# Editing a minibinder against a PucR helix-turn-helix domain protein

The target was a PucR C-terminal helix-turn-helix domain-containing protein from Bacillaceae.

Target sequence: MNVVFHRFRQKGFALFEELGAYTILHHLDNKEAVEFFIKRHLEPLLNYSEGKSMDLFHTLRVFLYNNGNIKNSAEELFIHRSSLLYRLEKIESLLEIDLNDADHRFNMMMAYKLYDLYYSKTTERI

Starting binder: SPERDRAEVIAFNILFLRAALAAELIRQDPGNQELHAIFSKYSRRFFRLVEESPAARRAFERRFGQ

Computed backbone of the complex, before any changes:
Amino acid sequence: MNVVFHRFRQKGFALFEELGAYTILHHLDNKEAVEFFIKRHLEPLLNYSEGKSMDLFHTLRVFLYNNGNIKNSAEELFIHRSSLLYRLEKIESLLEIDLNDADHRFNMMMAYKLYDLYYSKTTERI
Amino acid sequence: SPERDRAEVIAFNILFLRAALAAELIRQDPGNQELHAIFSKYSRRFFRLVEESPAARRAFERRFGQ
């Protein structure tokens, strides 16, 4: 293991923080792995939401970006709290996840960040 | 095996992205203990993979070694 690895390991959190996730995502070497990750986590919501008034893909994105806050999320979506809770239950069922689990929420947040970076660049103007 | 090597390079990339995103979110919310735990988990797995996998080590050197 070389000097670069040791320096990188020593810096740990400080190095990852310094690089920033956005800059790191732009330098991805393996688009196949990223595409697979995005599809595995988000396609069930995209497929379900197609042709329906209940946009689960957008609902989960708003919920995650509001740090799981029900009131703020429902206000941003312009729906009642009970409607949001119903949608979140559908999302949990479709994805087979637990939105009270921080690791599950983080994985979905990563999927949305990668989706926005990868597919928004290819379909942004459509 | 080539199949294992490919899987380990994929794991290398995903672990790095997970740690990097966690660090960015911590910068925005430094007191969030859930994010700190997530960062610790994925950064540790990332470095362990690089130490234990020749394919991941080569990927690391290719990206960061110059």

Nothing was measured in a lab, so every structure and effect described here is a computed prediction.

## The rim and the phenylalanine patch

The first mutant changed binder Val9 to Asp, and computed binding stayed about level. Valine on helix 1 had no steady contact, and aspartate only grazed the target's Asn30. The position seemed too peripheral for the new charge to matter. The starting design remained the parent, the design on which each new mutant was built.

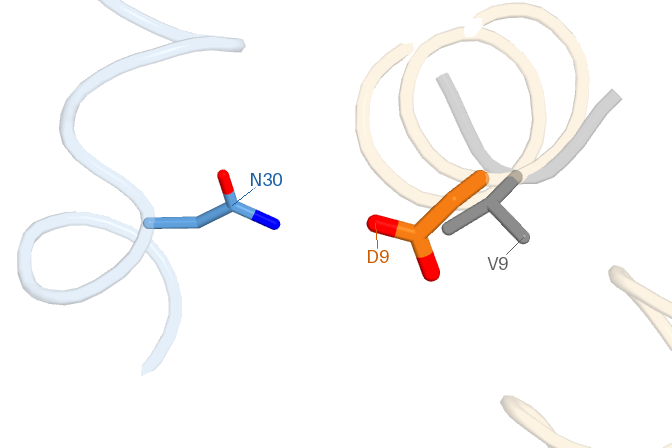
Val9 to Asp near target Asn30, with the old side chain in gray, the new one in orange and target residues in blue. These views use one predicted model apiece and draw its polar contacts as dashes; the text counts only contacts that most of the models share.

Arg18 to Tyr, Phe47 to Tyr and Phe60 to Met together scored about even with the parent and were not kept. On helix 1, Tyr18 preserved arginine's packing against target Phe106 and Met110 and its hydrogen bond to Asn107, and also reached Phe37. On helix 2, Tyr47 held target Phe8, Arg9 and Phe16 but let go of Phe5. On helix 3, Met60 covered the same target Val4, Phe5 and Phe8 as before. Small gains and losses may have cancelled.

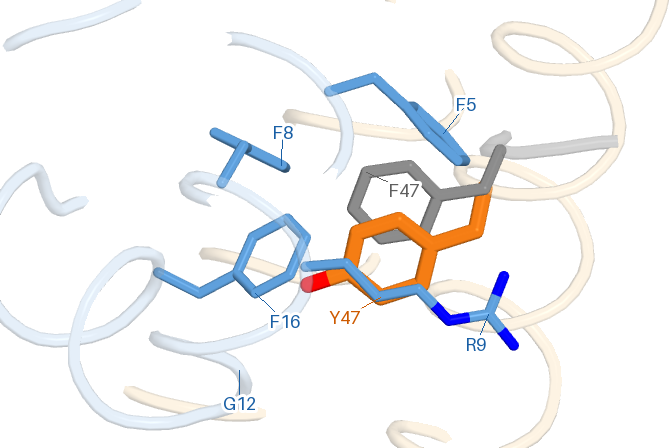
Phe47 to Tyr with target Phe5, Phe8, Arg9, Gly12 and Phe16.

With Leu21 to Lys, Leu25 to Arg and Phe47 to Tyr, computed binding went down sharply. The mutant could not be placed reliably on the target. Both helix 1 leucines had rested on target Phe106, and Leu21 also met Met110 and Lys113. Since Tyr47 had been tolerated in other company, the likelier cause was putting positive charges on a largely nonpolar surface beside a target lysine.

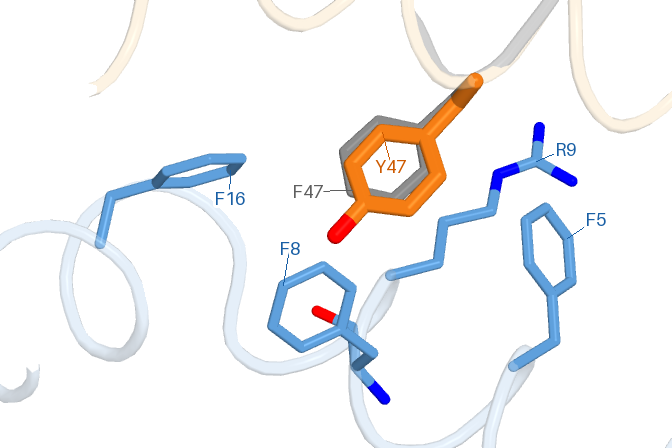
Phe47 to Tyr, laid onto the parent's pose, with target Phe5, Phe8, Arg9 and Phe16.

The predicted effect of Phe47 to His, Arg57 to Tyr and Glu61 to Lys was negative, and the binding mode became uncertain. Phe47 had nestled among the target's Phe5, Phe8, Arg9 and Phe16, a patch that a smaller, more polar histidine would probably fill less well. On helix 3, Arg57 had touched target Met1 and Glu61 had only brushed Asn2, though either edit could have contributed.

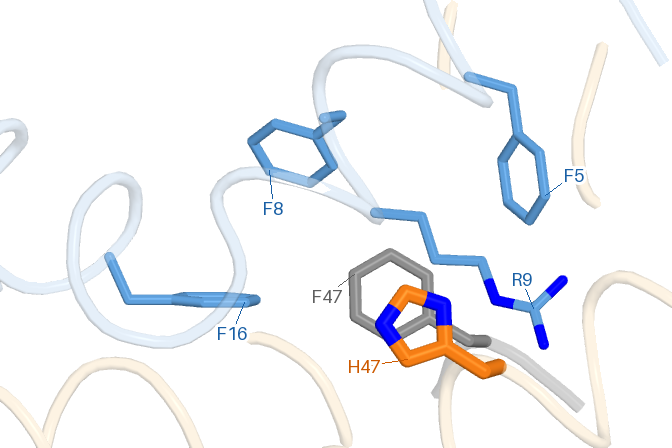
Phe47 to His, superimposed on the parent's pose, with target Phe5, Phe8, Arg9 and Phe16.

Changing Asn13 to Tyr made computed binding go up. Asparagine on helix 1 had hardly reached target Asn30, whereas tyrosine packed against both His27 and Asn30. The binder's Phe16 also picked up target Leu19. A large ring with a polar tip plausibly suited this rim, covering more surface while remaining compatible with water. This mutant became the parent.

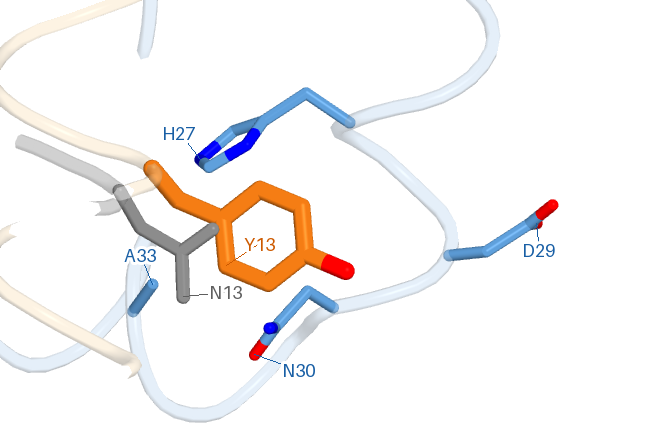
Asn13 to Tyr with target His27, Asp29, Asn30 and Ala33.

## The central faces of helices 1 and 2

Ala23 to Val, Arg27 to Gln and Phe39 to Val, made together, scored far below the parent and gave no dependable pose. Ala23 on helix 1 had fitted against target Phe13, Phe16 and Glu17, with Arg27 also on Glu17. Phe39 on helix 2 had covered the same two phenylalanines. Valine may have crowded position 23 while leaving a hollow at 39, but the edits could not be separated.

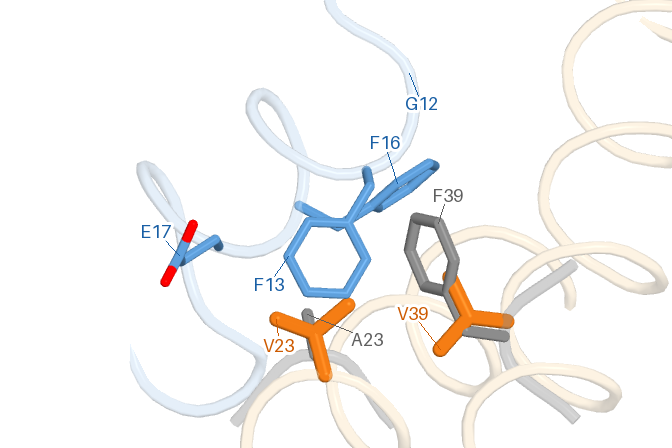
Ala23 to Val and Phe39 to Val with target Gly12, Phe13, Phe16 and Glu17.

The combination of Leu17 to Gly, Phe60 to His and Glu61 to Arg was computed to be strongly unfavorable. No clear complex emerged. In this parent, Leu17 on helix 1 lay against target Ile24, His27 and Met110, Phe60 against Val4, Phe5 and Phe8, and Glu61 against Met1. Glycine removes a side chain and tends to loosen a helix, while histidine brings polarity to a greasy contact. Either could account for the loss.

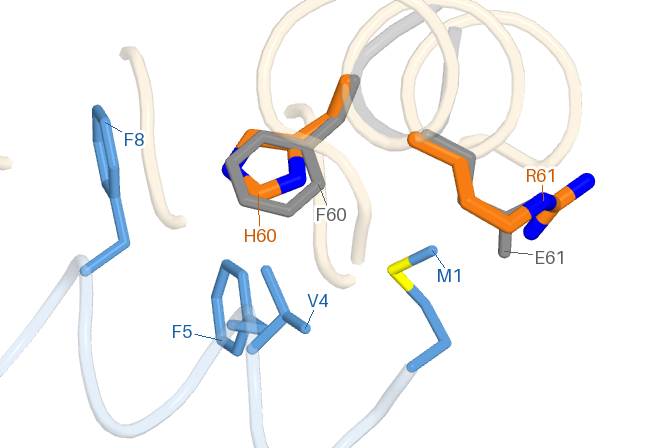
Phe60 to His and Glu61 to Arg, laid onto the parent's pose, with target Met1, Val4, Phe5 and Phe8.

For Leu17 to Tyr, Phe39 to Tyr and Tyr42 to Leu, the predicted effect was strongly negative, with the pose again unresolved. Tyr42 on helix 2 had packed on target Phe106 and hydrogen-bonded to Asp103 and Asn107, bonds that leucine's side chain cannot make. The new tyrosines also added bulk and hydroxyl groups where Leu17 had met target Ile24 and Met110 and Phe39 had met Phe13 and Phe16. No single edit could be blamed.

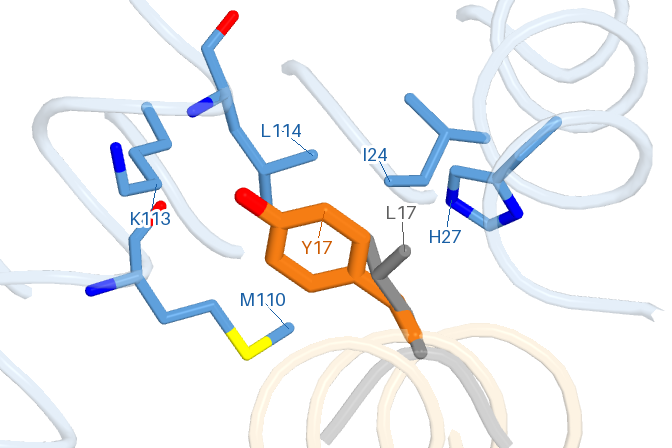
Leu17 to Tyr, overlaid on the parent's pose, with target Ile24, His27, Met110, Lys113 and Leu114.

Leu21 to Gln alone sent computed binding far down and left the binder without a settled position. Glutamine is close to leucine in size, so its polar amide was the probable problem against target Phe106, Met110 and Lys113. Along with the earlier mutant containing Lys21, this suggested that the site needed a hydrophobic side chain.

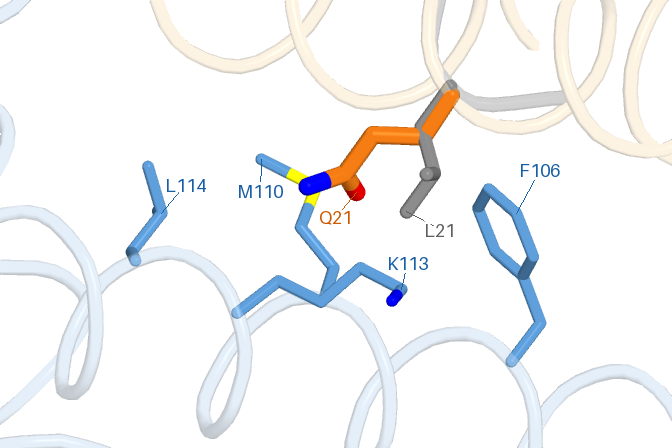
Leu21 to Gln, placed on the parent's pose, with target Phe106, Met110, Lys113 and Leu114.

A mutant carrying Phe39 to Val, Tyr42 to Phe and Glu61 to Met scored well below the parent, a large drop with no trustworthy pose. Phe42 retained the ring that had met target Phe106 but lacked the hydroxyl for Asp103 and Asn107. Val39 offered less surface to target Phe13 and Phe16, and Met61 replaced a residue that had touched Met1. The two helix 2 edits seemed the likelier causes, though neither was tested alone.

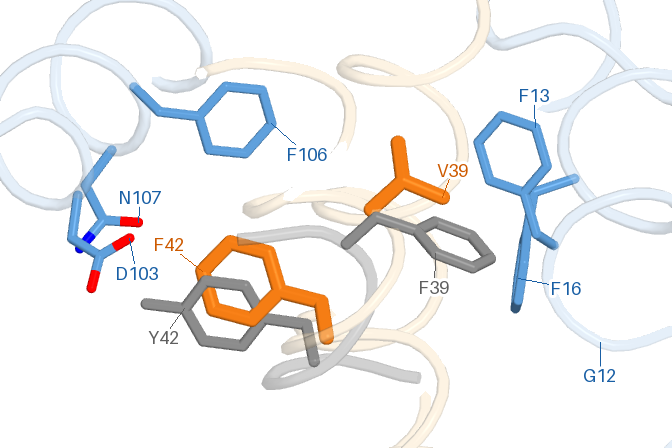
Tyr42 to Phe and Phe39 to Val with target Gly12, Phe13, Phe16, Asp103, Phe106 and Asn107.

Leu35 to Arg was computed to be highly unfavorable, and its placement on the target was uncertain. This helix 2 leucine had only skimmed target Phe106, so its interface contacts did not explain the result. It may have helped hold the binder's own helices together.

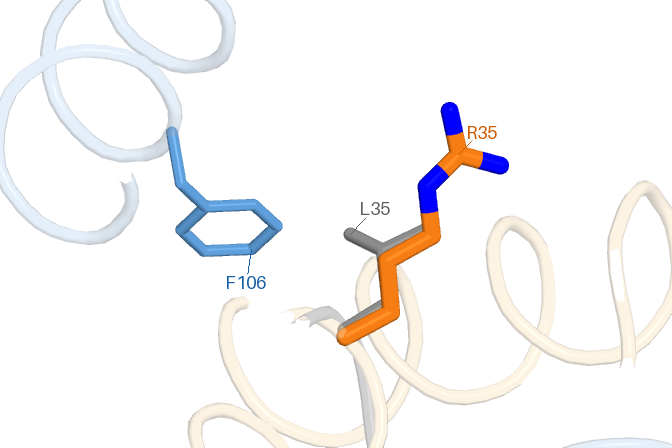
Leu35 to Arg beside target Phe106.

With Ala23 to Pro, computed binding also fell steeply. Proline still touched target Phe13, Phe16 and Glu17, but binder Arg27 lost target Glu17 and binder Ser43 lost target Phe16. Proline cannot donate a backbone hydrogen bond, so it probably strained helix 1 and displaced nearby side chains. The parent still carried only Tyr13 as an edit.

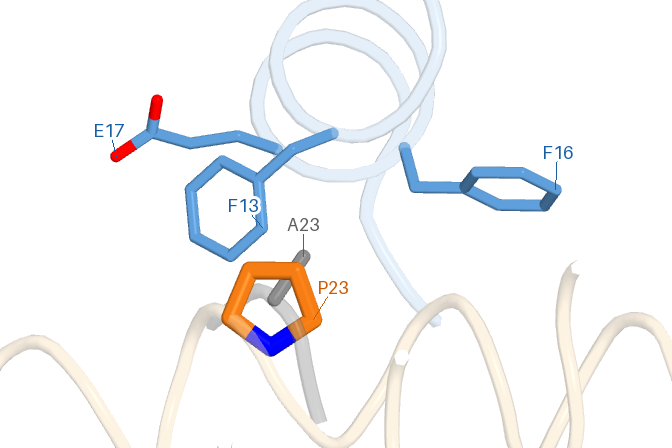
Ala23 to Pro with target Phe13, Phe16 and Glu17.

## Along helix 1 and its surroundings

The predicted effect of Ala20 to Ser, Leu21 to Phe and Arg45 to Glu was strongly positive. Ser20 packed against target Gly20, which alanine had only grazed. Phe21 kept leucine's contacts with target Phe106, Met110 and Lys113 and added Met109. Position 45, on helix 2, made no steady contact before or after. Elsewhere, binder Ile10 and Ile14 gained target Phe36, while binder Leu17 drew back from target Met110.

A broader hydrophobic side chain at 21 fitted the earlier evidence, but the credit belonged to the three edits as a group. All were carried into the new parent.

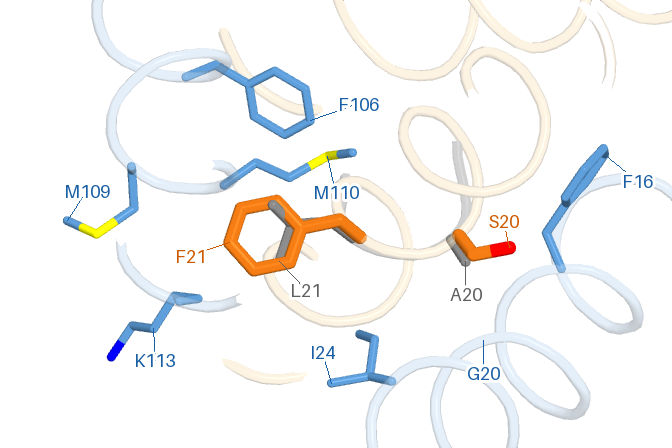
Leu21 to Phe and Ala20 to Ser with target Phe16, Gly20, Ile24, Phe106, Met109, Met110 and Lys113.

Leu17 to His scored far below this parent and yielded no convincing complex. By now Leu17 made only glancing contact with target Val34 and Met110, so lost packing hardly explained the drop. A polar ring may have been poorly accommodated between these nonpolar neighbors.

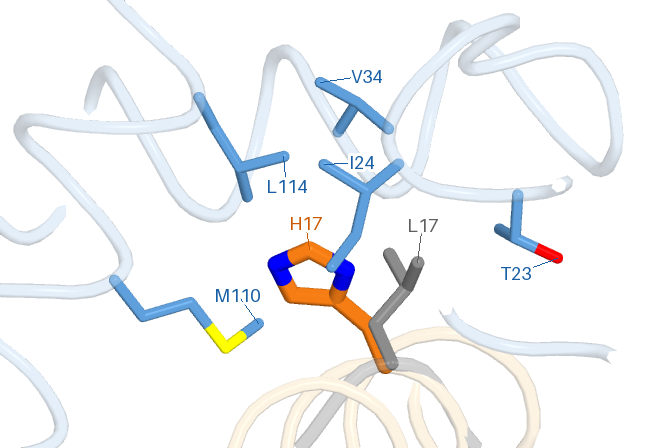
Leu17 to His, laid onto the parent's pose, with target Thr23, Ile24, Val34, Met110 and Leu114.

Arg27 to Tyr was computed to be roughly neutral and was not kept. Arginine had leaned on target Glu17, while tyrosine found no steady partner. That contact appeared to be dispensable, which also made Gln27 a less likely culprit in the earlier triple mutant.

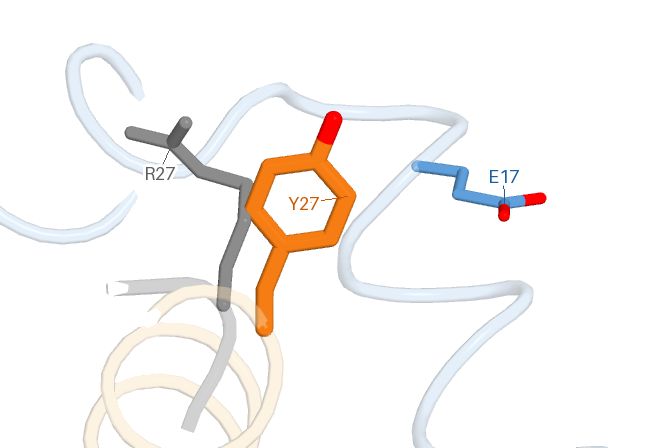
Arg27 to Tyr near target Glu17.

After Ile14 to Leu, Ile38 to Leu and Tyr42 to Ile, computed binding went down a long way and the pose became unreliable. Ile14 had packed on target Phe36 and Phe37, and Ile38 on Ala102 and Phe106. Leucine kept their chemistry but altered their shape. Ile42 gave up both the ring and the hydrogen bonds to target Asp103 and Asn107. Every replacement of Tyr42 had accompanied a large loss, although always alongside other edits.

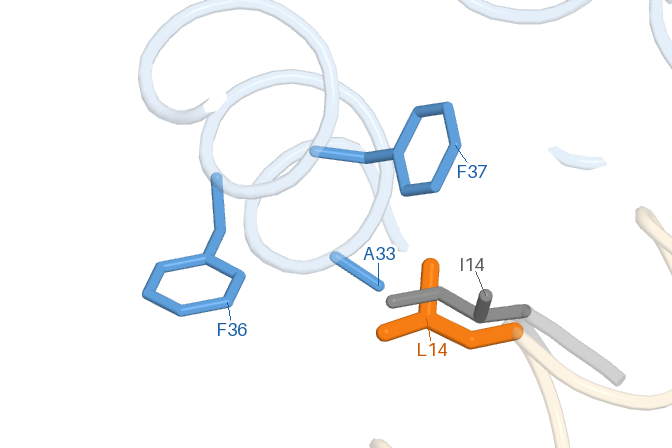
Ile14 to Leu with target Ala33, Phe36 and Phe37.

Leu17 to Gln had a large negative predicted effect, leaving no well-defined pose. As with histidine, the light contacts with target Val34 and Met110 offered little explanation. Glycine and tyrosine had also appeared in much poorer mutants, so the position may have required both leucine's size and its nonpolar character.

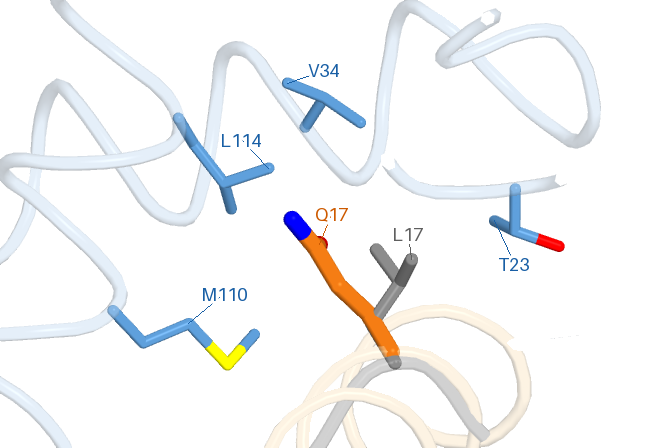
Leu17 to Gln, overlaid on the parent's pose, with target Thr23, Val34, Met110 and Leu114.

Ile10 to Tyr, Val50 to Tyr and Phe64 to Tyr scored about the same as the parent, which stayed in place. Tyr10 on helix 1 traded target Phe36 for Asn30 and hydrogen-bonded to Glu32. Tyr50 on helix 2 kept target Phe5 but lost Met1. Tyr64 on helix 3 exchanged packing on target Phe8 and Leu19 for a hydrogen bond to Thr23. The new polar contacts seemed merely to offset the lost packing.

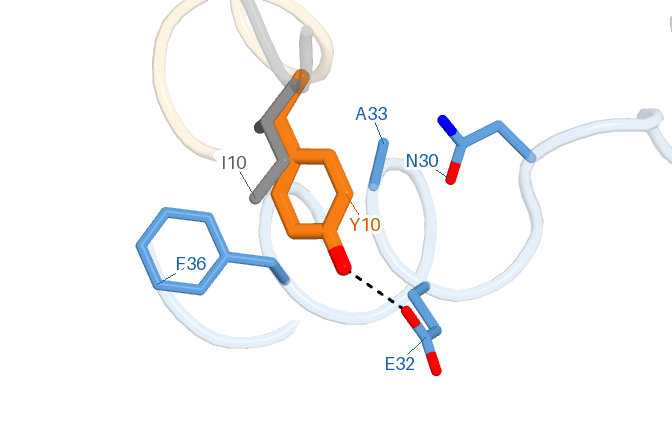
Ile10 to Tyr with target Asn30, Glu32, Ala33 and Phe36.

Arg18 to Tyr on its own was computed to be very unfavorable, and the binder could not be positioned with confidence. Arginine had lain along target Phe106 and Met110 while hydrogen-bonding to Asn107. Tyrosine had reproduced those contacts in an earlier triple mutant, so the ring was not inherently unsuitable. Perhaps Phe21, sharing the same target surface, now left less room, or the earlier companion edits had compensated.

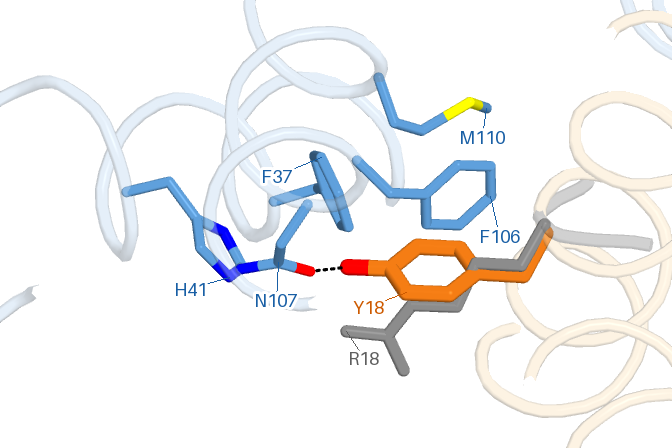
Arg18 to Tyr with target Phe37, His41, Phe106, Asn107 and Met110.

## The whole interface

The best design carried Asn13 to Tyr, Ala20 to Ser, Leu21 to Phe and Arg45 to Glu. It scored far above the starting binder, with a confidently predicted interface.

Final binder: SPERDRAEVIAFYILFLRASFAAELIRQDPGNQELHAIFSKYSREFFRLVEESPAARRAFERRFGQ

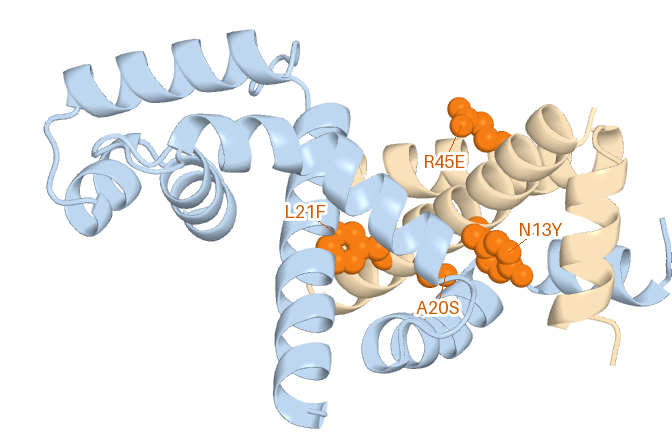
The final complex, with the target in pale blue, the binder in pale orange and the changed side chains as orange spheres.

The predictions favored hydrophobic cover over two target surfaces. Around target Phe106, Met109 and Met110, binder position 21 needed a nonpolar side chain, with phenylalanine in the best design, supported by Leu25 and Ile38. Across target Phe5, Phe8, Phe13 and Phe16, the binder supplied the rings of Phe39, Phe47 and Phe60, with small Ala23 fitting close in. At the rim, tyrosine was favored over asparagine at binder position 13.

The favored polar anchors were binder Arg18, bonding to target Asn107, and Tyr42, bonding to target Asp103 and Asn107. Evidence for Tyr42 and the three phenylalanines at 39, 47 and 60 came only from contacts and combined edits. Binder positions 9 and 27 tolerated the single edits tried.

The predictions argued against polar or charged side chains at binder positions 17, 21 and 35, proline at 23, and tyrosine at 18 in the final design. Leu17 and Leu35 were worth keeping despite their faint contact with the target.